Scientist: The binder covers a stretch of beta strands and neighbouring loops on PhnB, a protein from Actinomadura.

The target sequence is MNLFPKLVVDDASRAVEFYTTVLGLQETERFETPDEKIVHVRLVHGDVQLTLKDEDAVDAGPTALGLDRSPVIINLDVADPDAVASRMEAGGATVIYPVEDHPYGRMGRLRDPFGHVWIVRRLDGG

The starting 66-residue minibinder is SNPMEIRRRIRLGGEVKVFYSASAESARELLRSLLRETDDPAEAAALRQGFGEVIAWLERYERLQQ

This is the structural model for those sequences.
């Protein structure tokens, strides 16, 4: 079984720059319309995959922008949640809950510039 | 005519290659051609996944033009 999201955003080219920088992913394929809108792009690192597309009138939207609360919260388990959260903020993300220690592990929650919400947590409880 | 032409950028063997397709049918033909030349199961799976997304998009686009 292999499960991965396709995120719908208002600027998928900018989102590729954000997610590759923050998550260390590499773009492996990109499919564009003549006006350079992304129909599909795939970002990978090992077994981790993230796919993206621009909002369009064909099959996807609206984006998560402008929502007070997200219908989806993505869990991200990483070795260094402080470093990842710092890179997210540098890329324009906002902090919902700062990365800090809890009885159940070190974690925080951020909204990225495209409206998606992430729980950033230390892998394996550390 | 079909004014929608999908440009594809695919990294194969460390090189970026660009392909064009103006229809779901031409996209399916291109996928079949690439799969015939692809021996790596992981690369073949990635081609099917990415082209599958684009073919589905083109099919929907074509229906909206009718």
């Amino acid at each position: 079984m292999n499960l991965f999201p396709k995120l719908v955003v208002d600027d998928a080219s900018r989102a590729v720059e954000f997610y590759t920088t923050v998550l260390g992913l590499q773009e492996t394929e990109r499919f564009e319309t003549p006006d350079e809108k992304i129909v599909h792009v795939r970002l990978v690192h090992g077994d981790v995959q993230l796919t993206l597309k621009d909002e369009d009138a064909v099959d996807a939207g609206p984006t998560a922008l402008g929502l007070d609360r997200s219908p989806v919260i993505i869990n991200l388990d990483v070795a260094d949640p402080d470093a990842v959260a710092s890179r997210m903020e540098a890329g324009g993300a906002t902090v919902i809950y700062p990365v800090e220690d809890h009885p159940y592990g070190r974690m925080g929650r951020l909204r990225d510039p495209f409206g998606h919400v992430w729980i950033v947590r230390r892998l394996d409880g550390g | 005519s079909n004014p929608m032409e999908i440009r594809r950028r695919i990294r194969l063997g460390g090189e970026v290659k660009v392909f064009y397709s103006a229809s779901a049918e031409s996209a399916r033909e291109l996928l079949r051609s690439l799969l015939r030349e692809t021996d790596d199961p992981a690369e073949a799976a990635a081609l099917r996944q990415g082209f599958g997304e684009v073919i589905a998009w083109l099919e929907r686009y074509e229906r909206l033009q009718q």

How do they meet?

Colleague: The binder's first strand pairs with the target strand running from Thr28 to Glu32, while its second helix lies across target Phe4, Phe31 and Val58. All structures and binding outcomes here are computed estimates, not measurements.

Scientist: What about Trp57Tyr + Leu64Ile in that helix? Trp57 touches target Thr33, Val39 and Val58 and hydrogen-bonds to Asp56, while Leu64 rests on Val58.

Colleague: Predicted affinity is essentially unchanged, so the starting design stays. Tyr57 loses the hydrogen bond but adds target Asp59, and Ile64 still meets Val58. Similar side chains seem tolerated.

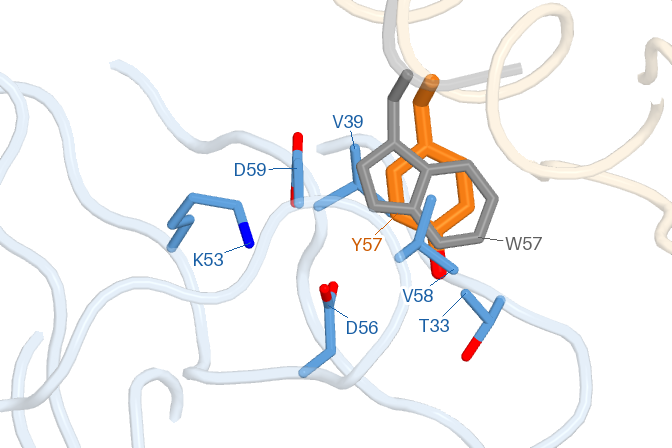
Trp57Tyr near target Thr33, Val39 and Val58, with the old side chain gray, the new one orange and target residues blue. Only one of the repeated predictions is pictured each time, with dashes for its possible hydrogen bonds; only those that persist from model to model count as bonds in the text.

Scientist: And Arg7Lys + Ala42Arg? Strand residue Arg7 has a backbone hydrogen bond and a salt bridge with target Glu32; helix residue Ala42 has no steady contact.

Colleague: Predicted affinity increases, and both are kept. Lys7 retains only the backbone bond, while binder Arg42 pairs with target Asp47 and binder Arg9 with Glu27. These salt bridges may help, but neither substitution is isolated.

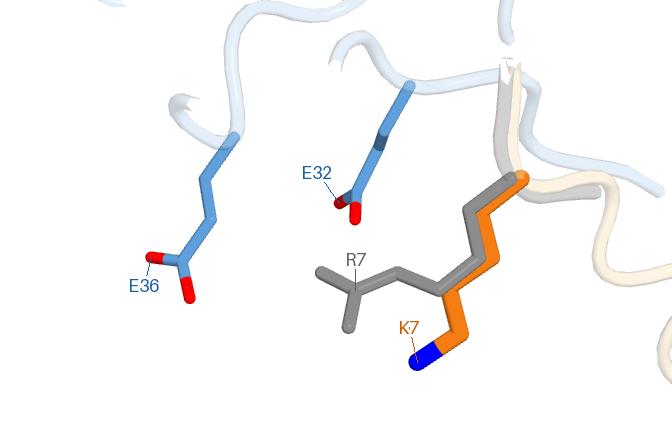
Arg7Lys beside target Glu32 and Glu36.

Scientist: Take Gln49Arg + Phe51Met in the helix. Gln49 touches target Phe4 and hydrogen-bonds to target Arg42; Phe51 lies against Phe31.

Colleague: Predicted affinity decreases sharply, and the pair is dropped. No reliable binding arrangement emerges. Charge repulsion from target Arg42 or lost aromatic packing could be responsible.

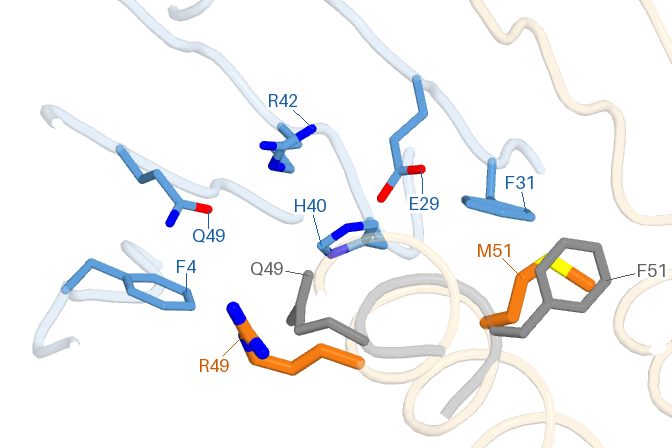
Gln49Arg + Phe51Met near target Phe4, Phe31 and Arg42.

Scientist: What does Arg9Thr do? Arg9 has that salt bridge to target Glu27 and a backbone bond to Arg30.

Colleague: It increases predicted affinity, giving the best design so far. The backbone bond survives without the salt bridge. Threonine suits strands, and it may help by removing a positive charge near target Arg30.

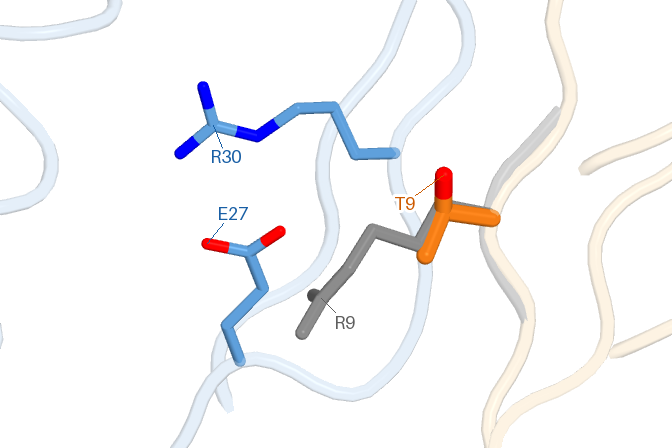
Arg9Thr beside target Glu27 and Arg30.

Scientist: Consider Lys7Arg + Ile10Leu. Lys7 bonds to the backbone of target Glu32, and Ile10, on the same binder strand, touches Glu29 and Phe31.

Colleague: There is a large decrease in predicted affinity, so neither stays. Arg7 regains its salt bridge, but Leu10 loses target Phe31. Leucine may fit this strand less well, though the effects cannot be separated.

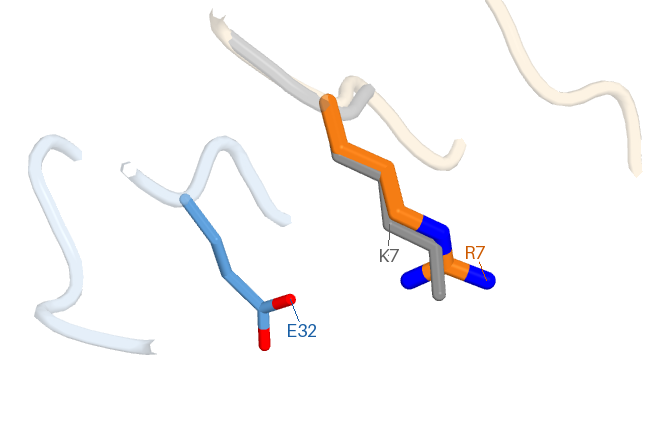
Lys7Arg beside target Glu32.

Scientist: How about Lys7Phe + Arg11Tyr? Their backbones bond to target Glu32 and Thr28, respectively, and Arg11 also rests against Thr28.

Colleague: Predicted affinity decreases steeply, and both are discarded. The rings only graze those partners, both backbone bonds disappear, and binder Ile6 and Ile10 lose contacts. The strand pairing appears to loosen.

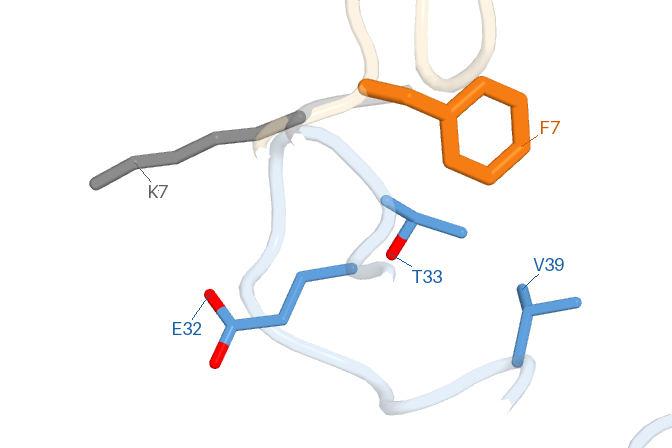
Lys7Phe near target Glu32, Thr33 and Val39.

Scientist: And Pro3Glu, at a binder loop position without steady target contact?

Colleague: Predicted affinity holds level, and proline stays. Glu3 just brushes target Pro34, probably too peripheral to matter.

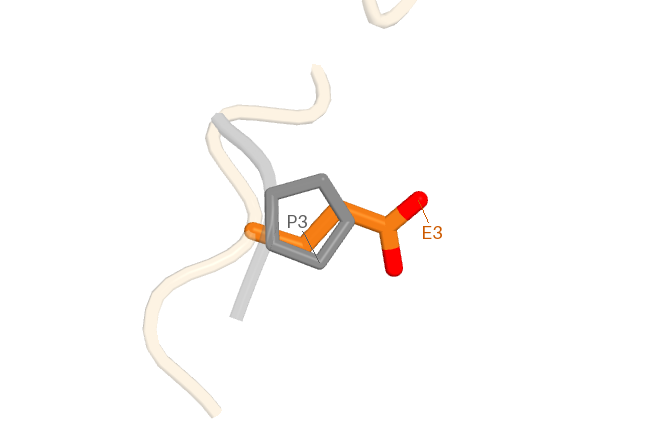
Pro3Glu, with no target residue close enough to be drawn.

Scientist: What of Gln49Glu, replacing the amide that touches target Phe4 and hydrogen-bonds to target Arg42?

Colleague: Predicted affinity decreases, so it is not kept. Glu49 forms a salt bridge with that arginine but leaves Phe4. Binder Ile10 and Phe51 lose Phe31, and Ala46 loses its backbone bond to target Arg42. One charge pair apparently cannot compensate.

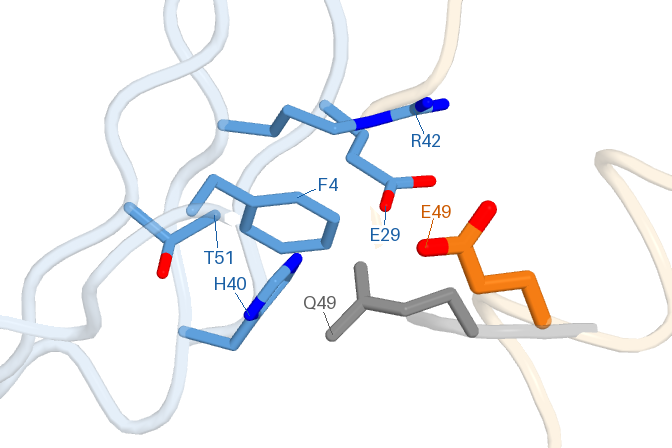
Gln49Glu near target Phe4 and Arg42.

Scientist: Suppose the same glutamine, between target Phe4 and Arg42, undergoes Gln49Thr?

Colleague: Glutamine stays, because predicted affinity decreases. Thr49 makes no steady contact, and binder Ala46 again loses its bond. Threonine is probably too short to reach.

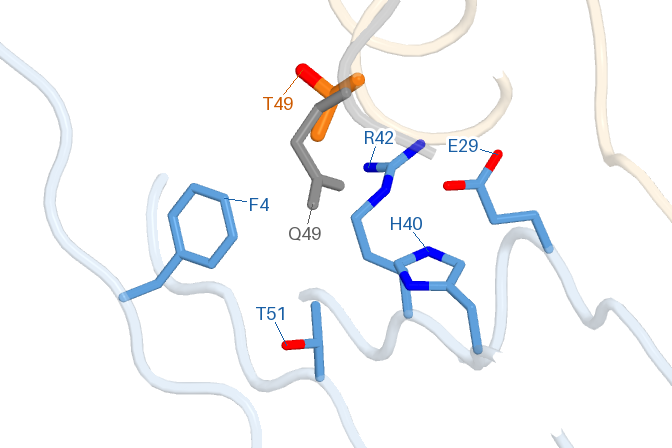
Gln49Thr near target Phe4 and Arg42.

Scientist: What happens with Ile10Val, where isoleucine touches target Glu29 and Phe31?

Colleague: Predicted affinity decreases, and isoleucine remains. Val10 keeps Glu29 but misses Phe31, although binder Gln49 gains packing against target Arg42. Valine suits strands too, so its shorter reach is the likelier cost.

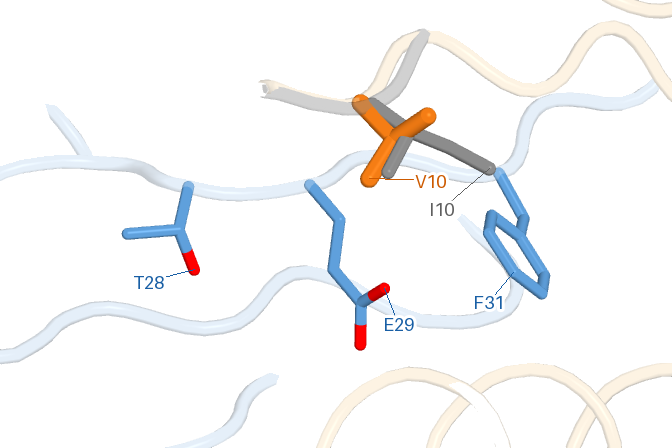
Ile10Val near target Glu29 and Phe31.

Scientist: Then Ile10Thr + Gln49Arg? The old residues touch target Glu29 and Phe31, and target Phe4 and Arg42, respectively.

Colleague: The decrease in predicted affinity is large, and the candidate is set aside. It has no dependable placement on the target. A polar group near Phe31 and arginine facing arginine are both plausible causes.

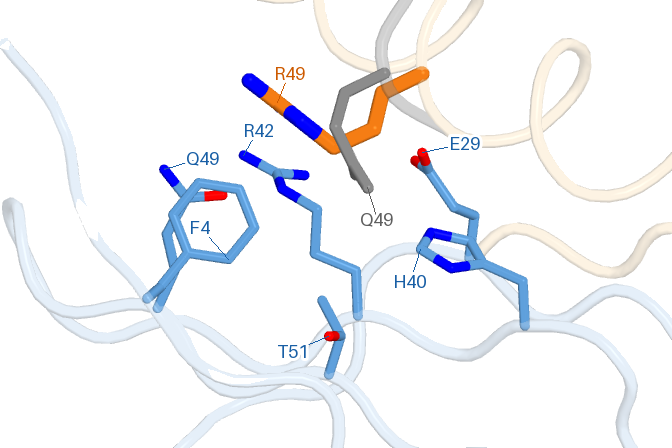
Gln49Arg near target Phe4, His40 and Arg42.

Scientist: How does Glu53Trp + Trp57Asn fare? Helix residue Glu53 forms a salt bridge with target Lys6, while Trp57 covers Thr33, Val39 and Val58 and bonds to Asp56.

Colleague: Predicted affinity decreases greatly, so both are dropped. The binder's position becomes uncertain, perhaps because it gives up a charge pair and a broad ring together.

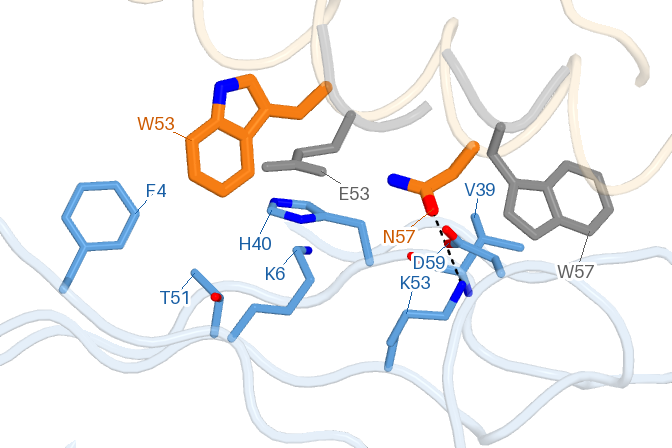
Glu53Trp + Trp57Asn near target Lys6, Val39 and His40.

Scientist: What about Ala46Arg in the helix, where alanine's backbone bonds to target Arg42?

Colleague: Predicted affinity decreases, and it is not adopted. Arg46 only skims target Glu29 and Arg42, while binder Gln49, Phe51 and Glu53 lose packing. Repulsion from the target's arginine may shift the helix.

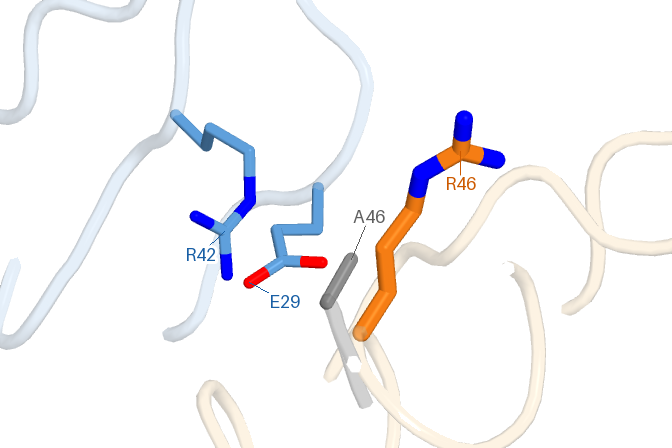
Ala46Arg beside target Glu29 and Arg42.

Scientist: And Ala46Trp, replacing that same alanine bonded to target Arg42?

Colleague: Predicted affinity increases greatly, making this the best design so far. Trp46 keeps the backbone bond and lies against target Thr28, Arg42 and Val44. Binder Val54 gains Val39, though Glu53 packs less against Lys6. The uncharged ring likely buries surface that alanine leaves open.

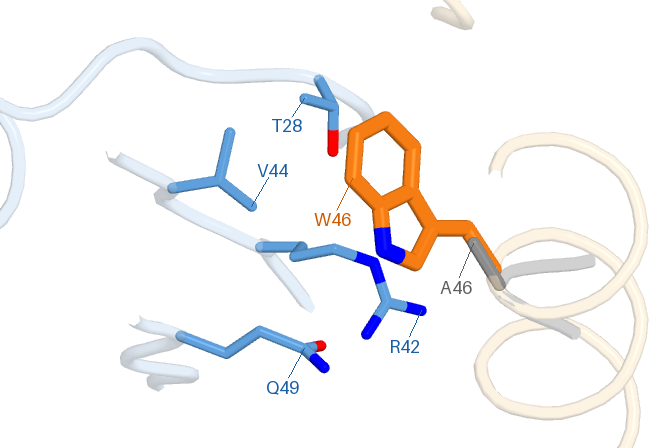
Ala46Trp near target Thr28, Arg42 and Val44.

Scientist: Take Phe51His + Leu64Phe. The old residues rest on target Phe31 and Val58, respectively.

Colleague: That brings a steep decrease in predicted affinity, and neither is kept. Phe64 still meets Val58, but His51 hardly reaches Phe31, and binder Val54 loses Val39. The smaller, polar histidine is a plausible cause, though it is not isolated.

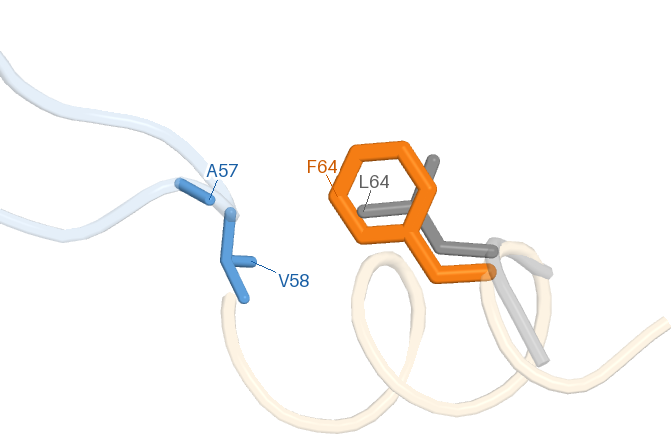
Leu64Phe beside target Ala57 and Val58.

Scientist: What about Gly50Tyr + Glu53Trp? Helix residue Gly50 lightly touches target Glu29, Phe31, His40 and Arg42, and Glu53 pairs with Lys6.

Colleague: Predicted affinity decreases sharply, so the pair is discarded. No trustworthy complex emerges. Tyrosine may not fit where glycine sits so close, and tryptophan cannot form the salt bridge.

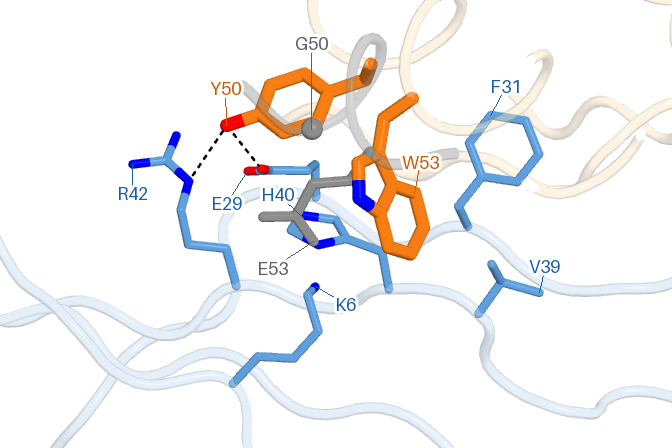
Gly50Tyr + Glu53Trp near target Lys6, Phe31 and His40.

Scientist: And Arg8Ala + Glu62Arg? Strand residue Arg8 touches target Phe31, while helix residue Glu62 has no steady contact.

Colleague: Predicted affinity increases, and both are kept. Ala8 still touches Phe31, and Arg62 makes no steady contact. Binder Glu53 gains packing on Lys6 and His40, while Ile10, Val54 and Trp57 each lose some. The contacts do not clearly explain the gain.

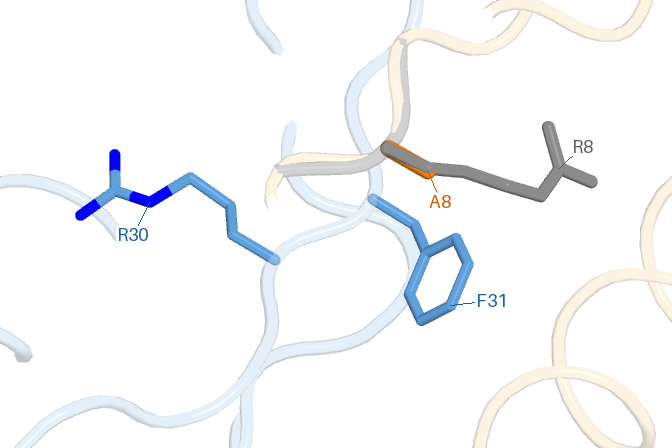
Arg8Ala beside target Arg30 and Phe31.

Scientist: Which design is best overall?

Colleague: This one, carrying Arg7Lys + Arg8Ala + Arg9Thr + Ala42Arg + Ala46Trp + Glu62Arg. Its predicted affinity is far above the starting design's, and its interface is modelled with confidence.

Its sequence is SNPMEIKATIRLGGEVKVFYSASAESARELLRSLLRETDDPREAAWLRQGFGEVIAWLERYRRLQQ

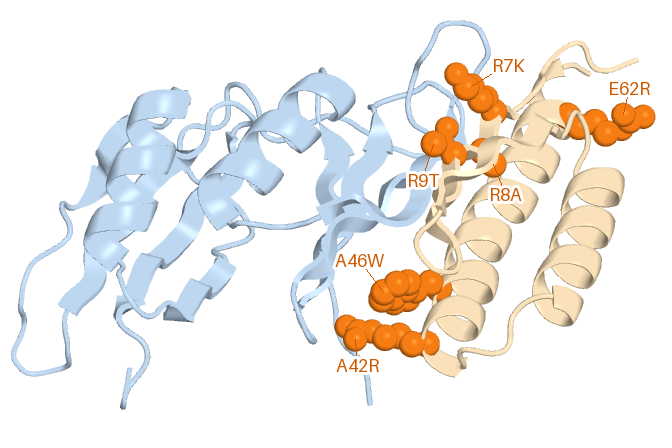
The final complex, with the target pale blue, the binder pale orange and side chains that differ from the start as orange spheres.

Scientist: So what does this target want from a binder?

Colleague: The predictions favor a strand whose positions 7, 9 and 11 bond to the backbone of target Glu32, Arg30 and Thr28, with threonine preferred to arginine at 9. Isoleucine does best at 10, although its Phe31 contact is absent from the final model.

On the helix, they favor tryptophan at 46 over target Val44 and Arg42, and neutral glutamine at 49 reaching target Phe4 and Arg42. The best design also keeps Gly50 close to the surface, Phe51 and Val54 against Phe31, Glu53 paired with Lys6, and Trp57, Tyr61 and Leu64 around Val58, though none of these is varied alone.

They disfavor arginine at 46, charged or short side chains at 49, and combinations that put rings at 7 and 11 or tryptophan at 53. An added salt bridge offers little predicted benefit when nearby packing is lost.